User: The target is a DUF3718 domain-containing protein from Chromatiaceae: MRVAWMGLALAATPALAQLALQAFEIVLARAGVSCDAIDRTQPIGTASSGDTLVAVACKNGERQVVRIHKNNSVSYMTTCSELKTRTGIACFENQ
The starting design is a 92-residue minibinder: SPHFSFSSEAISLLKQYLEKLQKHPPKSAKELEAFLEELAKIAKAAMEEAKKRAEEGEEGEEEEEELLNIIIHISTQLQAYAEILQKAQKND

Predicted starting complex, target first:
Amino acid sequence: MRVAWMGLALAATPALAQLALQAFEIVLARAGVSCDAIDRTQPIGTASSGDTLVAVACKNGERQVVRIHKNNSVSYMTTCSELKTRTGIACFENQ
Amino acid sequence: SPHFSFSSEAISLLKQYLEKLQKHPPKSAKELEAFLEELAKIAKAAMEEAKKRAEEGEEGEEEEEELLNIIIHISTQLQAYAEILQKAQKND
Repeated sequence: MRVAWMGLALAATPALAQLALQAFEIVLARAGVSCDAIDRTQPIGTASSGDTLVAVACKNGERQVVRIHKNNSVSYMTTCSELKTRTGIACFENQ
Repeated sequence: SPHFSFSSEAISLLKQYLEKLQKHPPKSAKELEAFLEELAKIAKAAMEEAKKRAEEGEEGEEEEEELLNIIIHISTQLQAYAEILQKAQKND
């Protein structure tokens, strides 16, 4: 049921799904952040500035936070552990 | 290929798509599917154009960065709406 939703989205735009994963990987690589390949992404909320935060789980075990600004610019922000330490916000359900 | 360079027209269409997605969030699975179908058409045309430009030896540097940003933004918004709608279906 929830898998059917994600499966439909992937089936409808498989090229875009591939581009999105590659785009996240490039953003992290440009910031010098360790992430061999992305396992999944999770929108985690909006910062006080109005920007969107996205958690990125890497297959090497790293968990990172990417920030999407309202002007469409995208930048690496911090690790998920640092975000939790500073704000109490968890990147993924059950941390 | 892992490096695509979309035309400025294609990037503009994606920006308009993102604006529509934000202003008129999908409220049902059917509406979300319509957004995904529209995006598939834009992306397909843009990728076909990008292949032709690469065969002719053209590469866009500024468009590549802007493309990465807009792709991440759209993907994230669609994922967020899909999760909201999935939760709503569970409560029905």
Where does it sit?

Advisor: It covers a largely hydrophobic helical stretch of the target, including L16, L19, A20, A23 and F24, and neighbouring strands bearing T41, Q42, P43, V54, I68, N72 and V74. The binder's third helix supplies most contacts, helped by its second. All structures and effects here come from prediction, not measurement.

User: Is the binder mutant I72V/Q79F predicted to be beneficial, detrimental or neutral?

Advisor: Strongly detrimental. In the starting design, I72 nestles among target A23, F24, I68 and V74, while Q79 hydrogen-bonds to target T41. Valine is shorter and phenylalanine cannot form those bonds, so either could be responsible. The mutant cannot be placed reliably, leaving its contacts unknown.

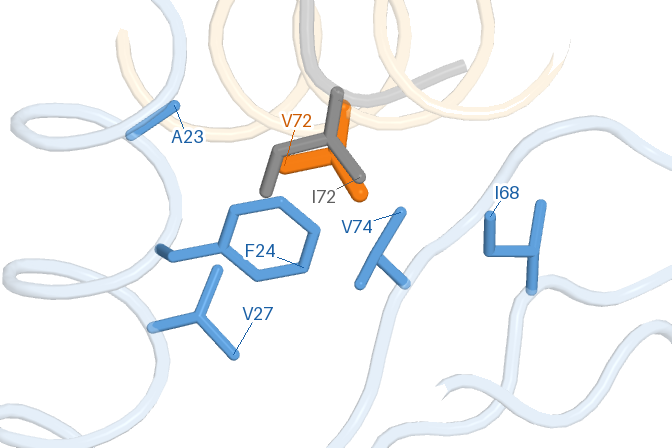
I72V beside target A23, F24, I68 and V74, with the old side chain gray, the new one orange and target residues blue. In every panel, a dashed line is a polar contact in that particular model; the text goes by what most predictions agree on, which may be fewer bonds.

User: Can L39F/I70V out-bind the best design so far, still the starting one?

Advisor: No, it is predicted to fall short. L39, in the second helix, lies against target T13 and L16, but phenylalanine keeps only L16. Position 70 loses a faint touch on target N72, and the binder repositions. The ring may be too bulky here.

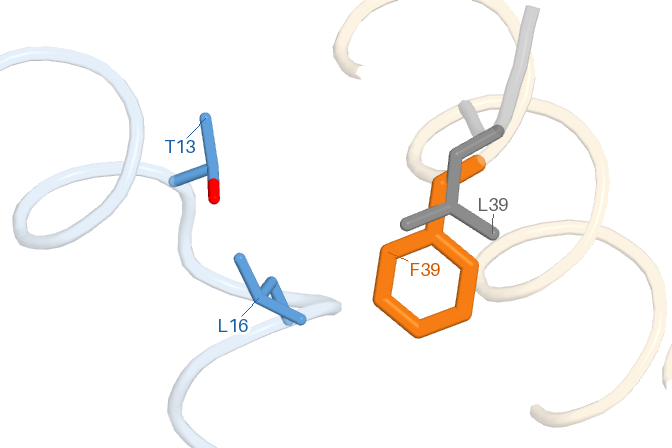
L39F with target T13 and L16.

User: How does L39F/A80W fare?

Advisor: Worse, by prediction. F39 again keeps only target L16, and W80 meets target P43 just as alanine does. Elsewhere, the binder loses contacts with target A15, A20 and N72. L39F is common to both setbacks, though never tried alone.

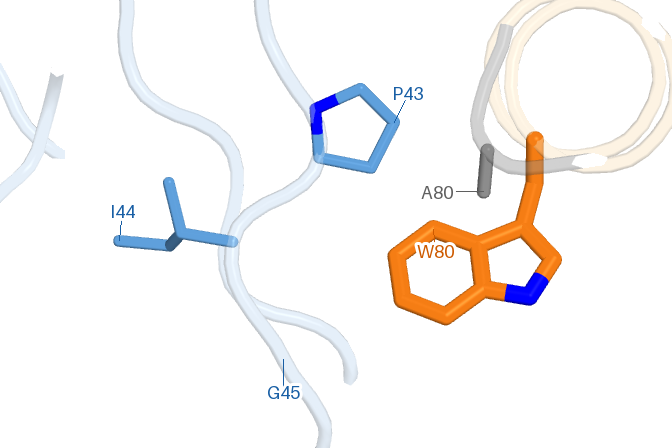
A80W with target P43, I44 and G45.

User: Which label suits S28F/E33V?

Advisor: Detrimental, in the model. Loop position 28 stays off the target, while V33, unlike glutamate, reaches target A9 and T13. The binder settles differently, gaining some contacts but losing those of L39 with target L16 and M47 with target A15. The contacts give no clear cause.

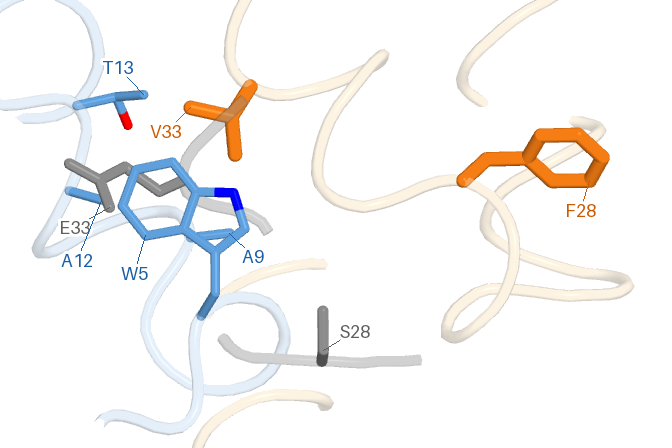
E33V/S28F with target W5, A9, A12 and T13, the old binder overlaid on the new pose.

User: Can L18Q/Q79F bind more tightly?

Advisor: No, its predicted binding is far weaker. Q18, in the first helix, turns a slight touch on target N72 into a hydrogen bond. However, F79 gives up glutamine's bonds to target T41, including its backbone, and its contact with P43, and the binder moves. Both Q79F mutants do very badly, suggesting that this polar anchor matters.

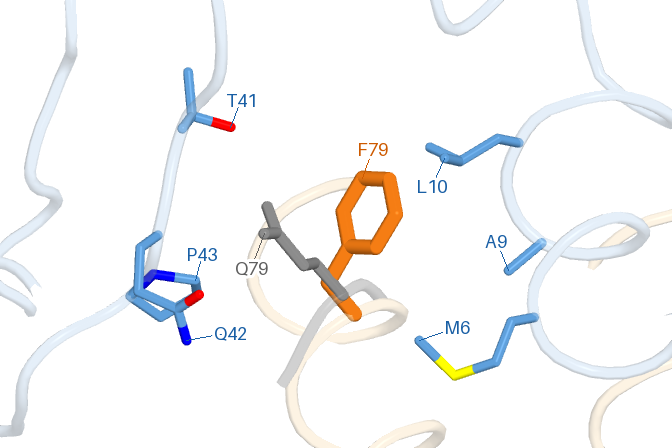
Q79F with target T41, Q42 and P43.

User: How does L39I/Q77K compare?

Advisor: It is predicted to fare better, and becomes the best design so far. I39 keeps target L16 but not T13, and K77 loses glutamine's light touch on target T52. The binder adjusts, and its E64 gains a salt bridge to target R30. That pairing may explain the gain, but neither mutation can be credited alone.

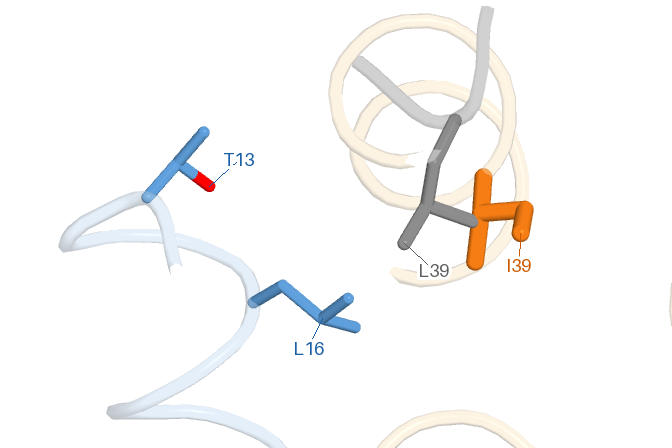
L39I with target T13 and L16.

User: With L39I/Q77K carried forward, what label does L18M/L36M get?

Advisor: Neutral, as predicted. Each methionine does what its leucine does, brushing target N72 from position 18 and resting on target T13 from position 36. Binder I71 loses target L19 and A20 without evident cost.

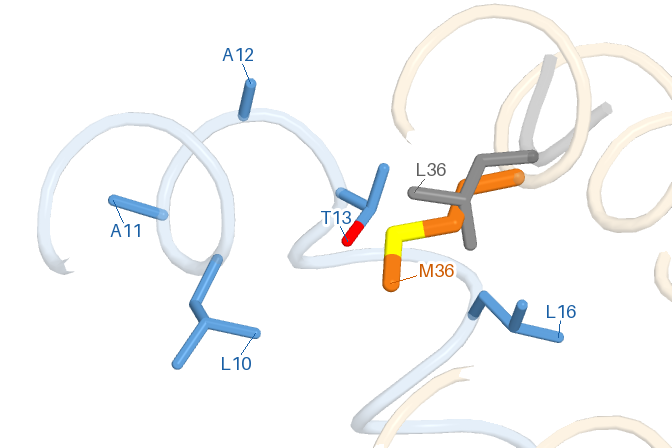
L36M with target A12, T13 and L16.

User: Can N69Y/E83Y beat the best design so far?

Advisor: No, it falls short in the prediction. Y69 keeps asparagine's contacts with target S73 and V74 and adds V27 and N72. Y83, however, loses glutamate's hydrogen bond to target Q42. That loss may matter, or the ring may fit poorly at 69.

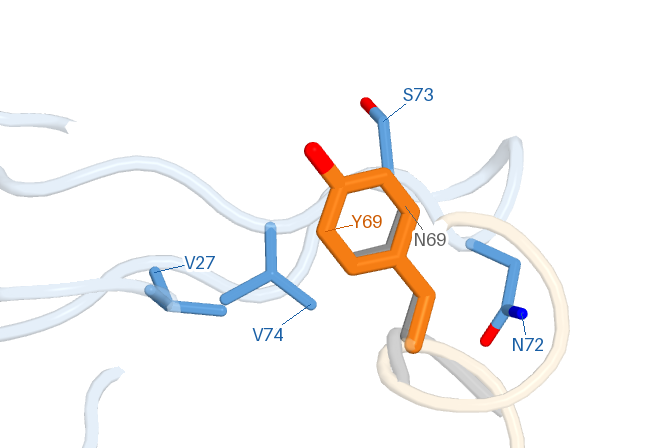
N69Y with target V27, N72, S73 and V74.

User: How does L32Y/A80L do?

Advisor: About equally, by prediction. Y32 grazes target A12, where leucine has no lasting contact, and L80 sits more fully against target P43 than alanine. The extra hydrophobic contact brings no evident benefit.

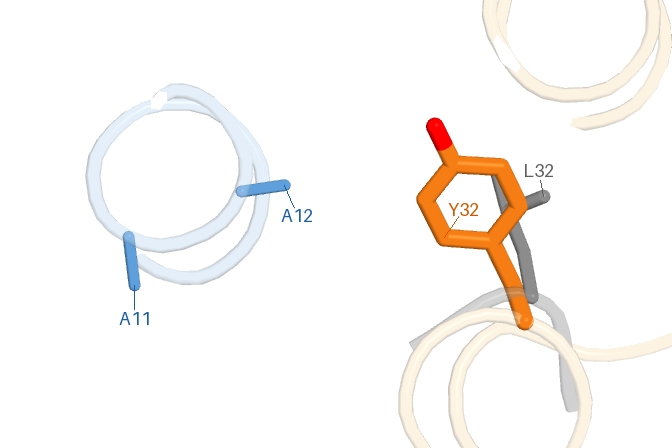
L32Y with target A11 and A12.

User: Is I39V/Q86M beneficial, detrimental or neutral?

Advisor: The prediction is neutral. Valine still reaches target L16, so a smaller branched side chain seems sufficient at 39. M86 loses only glutamine's marginal contact with target L8.

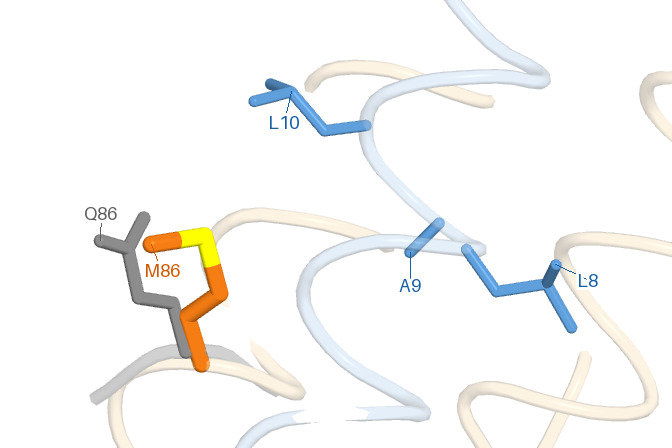
Q86M with target L8, A9 and L10.

User: Can L32I/A80D bind better?

Advisor: No, it is predicted to fall far short. Position 32 stays off the target, while D80 presses against target P43, which alanine only skims. Since the leucine mutant at 80 holds its ground, the likely problem is charge: a carboxylate sheds water at a cost that proline cannot repay.

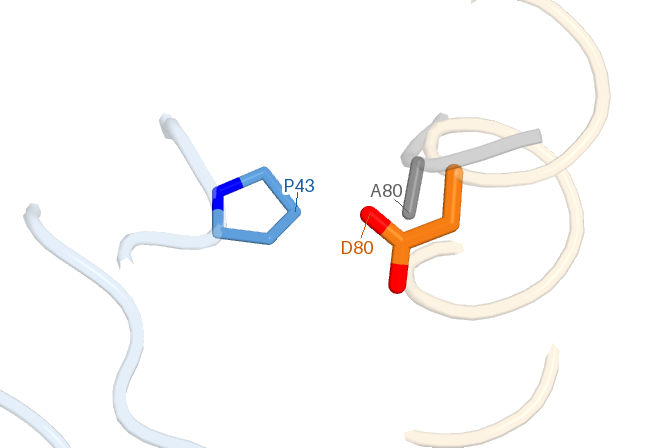
A80D with target P43.

User: How does I71L/H73D fare?

Advisor: Far worse in the model, with no trustworthy placement to inspect. In the best design so far, I71 rests on target L19 and A20, while H73 leans on target I68 and hydrogen-bonds to N72. Leucine changes the shape at 71, and aspartate replaces a ring with a short, charged group. Either could disrupt the fit.

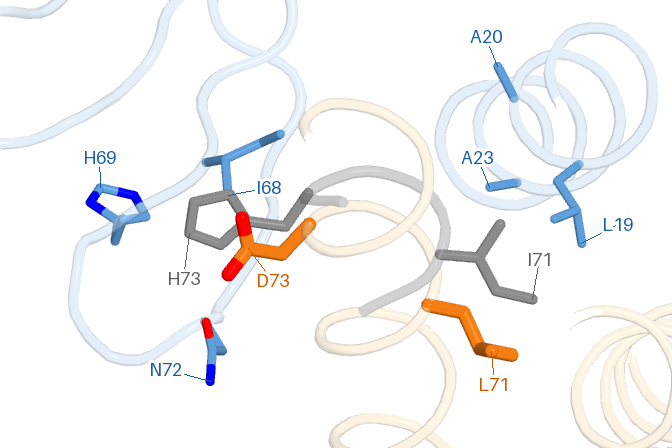
H73D/I71L with target L19, A20, I68 and N72.

User: What is the label for E65L/H73F?

Advisor: Strongly detrimental, by prediction, and the binding position is again uncertain. E65 only brushes target R30, though leucine removes a complementary charge. Phenylalanine keeps a ring at 73 but cannot hydrogen-bond to target N72, hinting that a ring alone is insufficient.

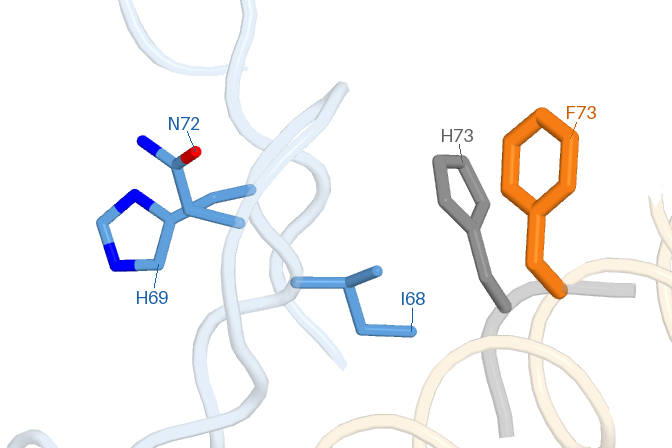
H73F with target I68, H69 and N72.

User: Can L36E/H73K out-bind the best design so far?

Advisor: No, its computed binding is much weaker. The binder shifts, and E36 extends leucine's contact with target T13 to A12 and L16, also bonding to the T13 backbone. K73 touches target N72 but loses histidine's hydrogen bond and its contact with I68. Given the other mutants at 73, that loss is the likelier cause.

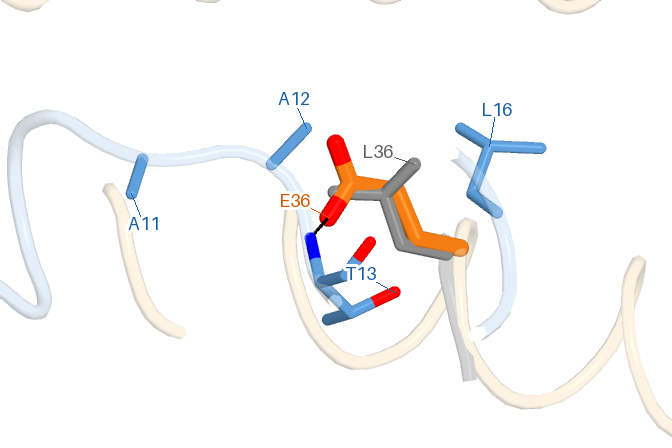
L36E with target A12, T13 and L16, the old binder overlaid on the new pose.

User: How does A40V/N69F compare?

Advisor: It is predicted to fare worse. V40 lies against target A15 and L16, where alanine just skims L16 and L19. F69, like tyrosine, adds target V27 and N72. Both aromatic mutants at 69 lose despite the added contact, so a ring may be unsuitable, though neither isolates it.

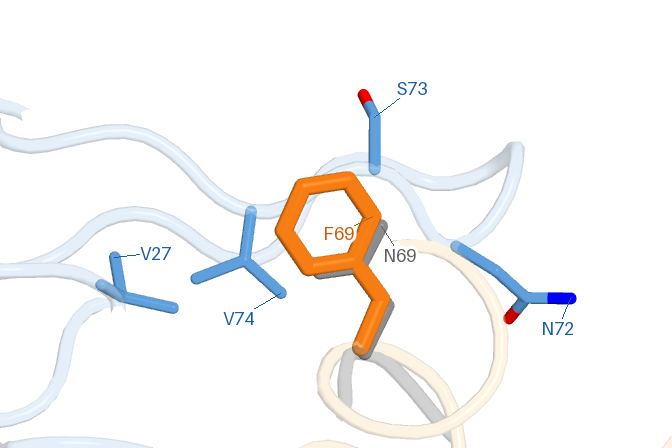
N69F with target V27, N72, S73 and V74.

User: Which label fits E65Y/H73Y?

Advisor: Strongly detrimental in the prediction, which finds no dependable arrangement. Y65 removes the charge near target R30. Y73 can hydrogen-bond, but its hydroxyl lies farther out than histidine's nitrogens, so it may be unable to serve target I68 and N72 together.

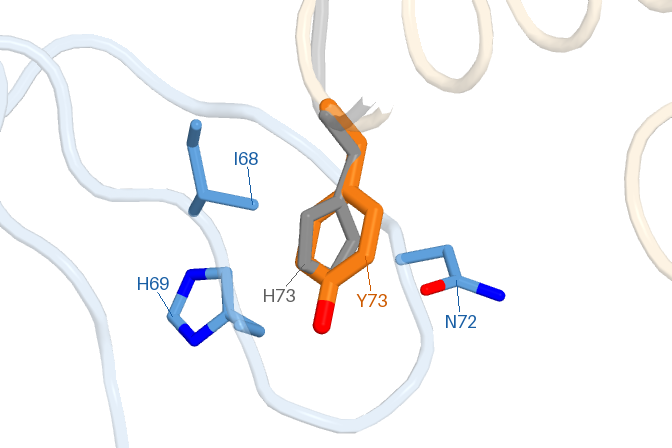
H73Y with target I68, H69 and N72.

User: Can L36Q/K51Q bind more strongly?

Advisor: Yes, it is predicted to, and both mutations are kept. Q36 trades leucine's contact with target T13 for a light touch on L16, and position 51 has no stable contact before or after. These contacts do not explain the gain.

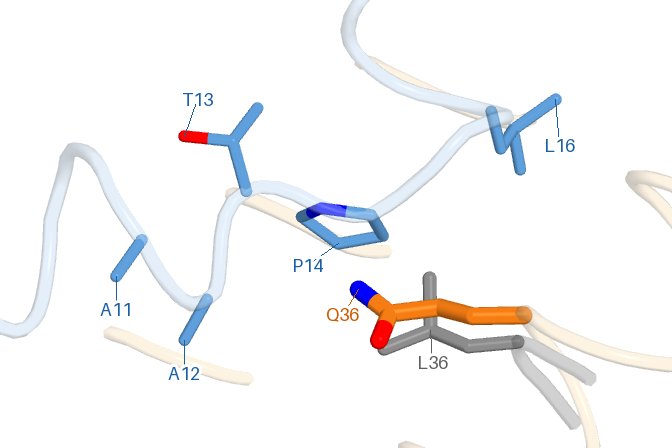
L36Q with target A12, T13 and L16.

User: Which design is best overall?

Advisor: The one carrying L36Q/L39I/K51Q/Q77K, which has a confidently modelled interface and is predicted to bind far better than the start: SPHFSFSSEAISLLKQYLEKLQKHPPKSAKELEAFQEEIAKIAKAAMEEAQKRAEEGEEGEEEEEELLNIIIHISTKLQAYAEILQKAQKND

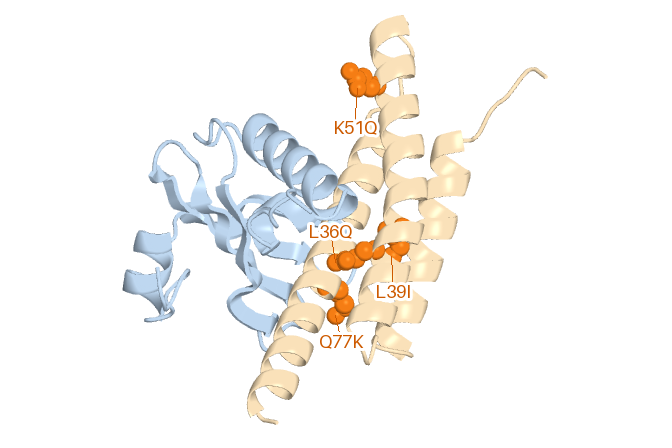
The final complex, with the target pale blue, the binder pale orange and side chains that differ from the start as orange spheres.

User: What does this target want from a binder?

Advisor: The predictions favor a third helix with a hydrophobic centre and well-placed polar groups. Binder L68, I71 and I72 cover the target's helical face, I72 also reaches the strands, and T76 fits against target P43, V54 and I68. The polar links are binder H73 to target N72, Q79 to T41, E83 to Q42 and E64 to R30. In the second helix, isoleucine or valine at 39, alanine at 40 and methionine at 47 cover target A15, L16 and L19, while position 36 accepts glutamine.

The predictions argue most strongly against replacing H73 or putting phenylalanine at 79 or aspartate at 80, and more mildly against aromatic rings at 39 and 69. Because the mutations come in pairs, these preferences are inferences, but added contact alone often brings no predicted gain.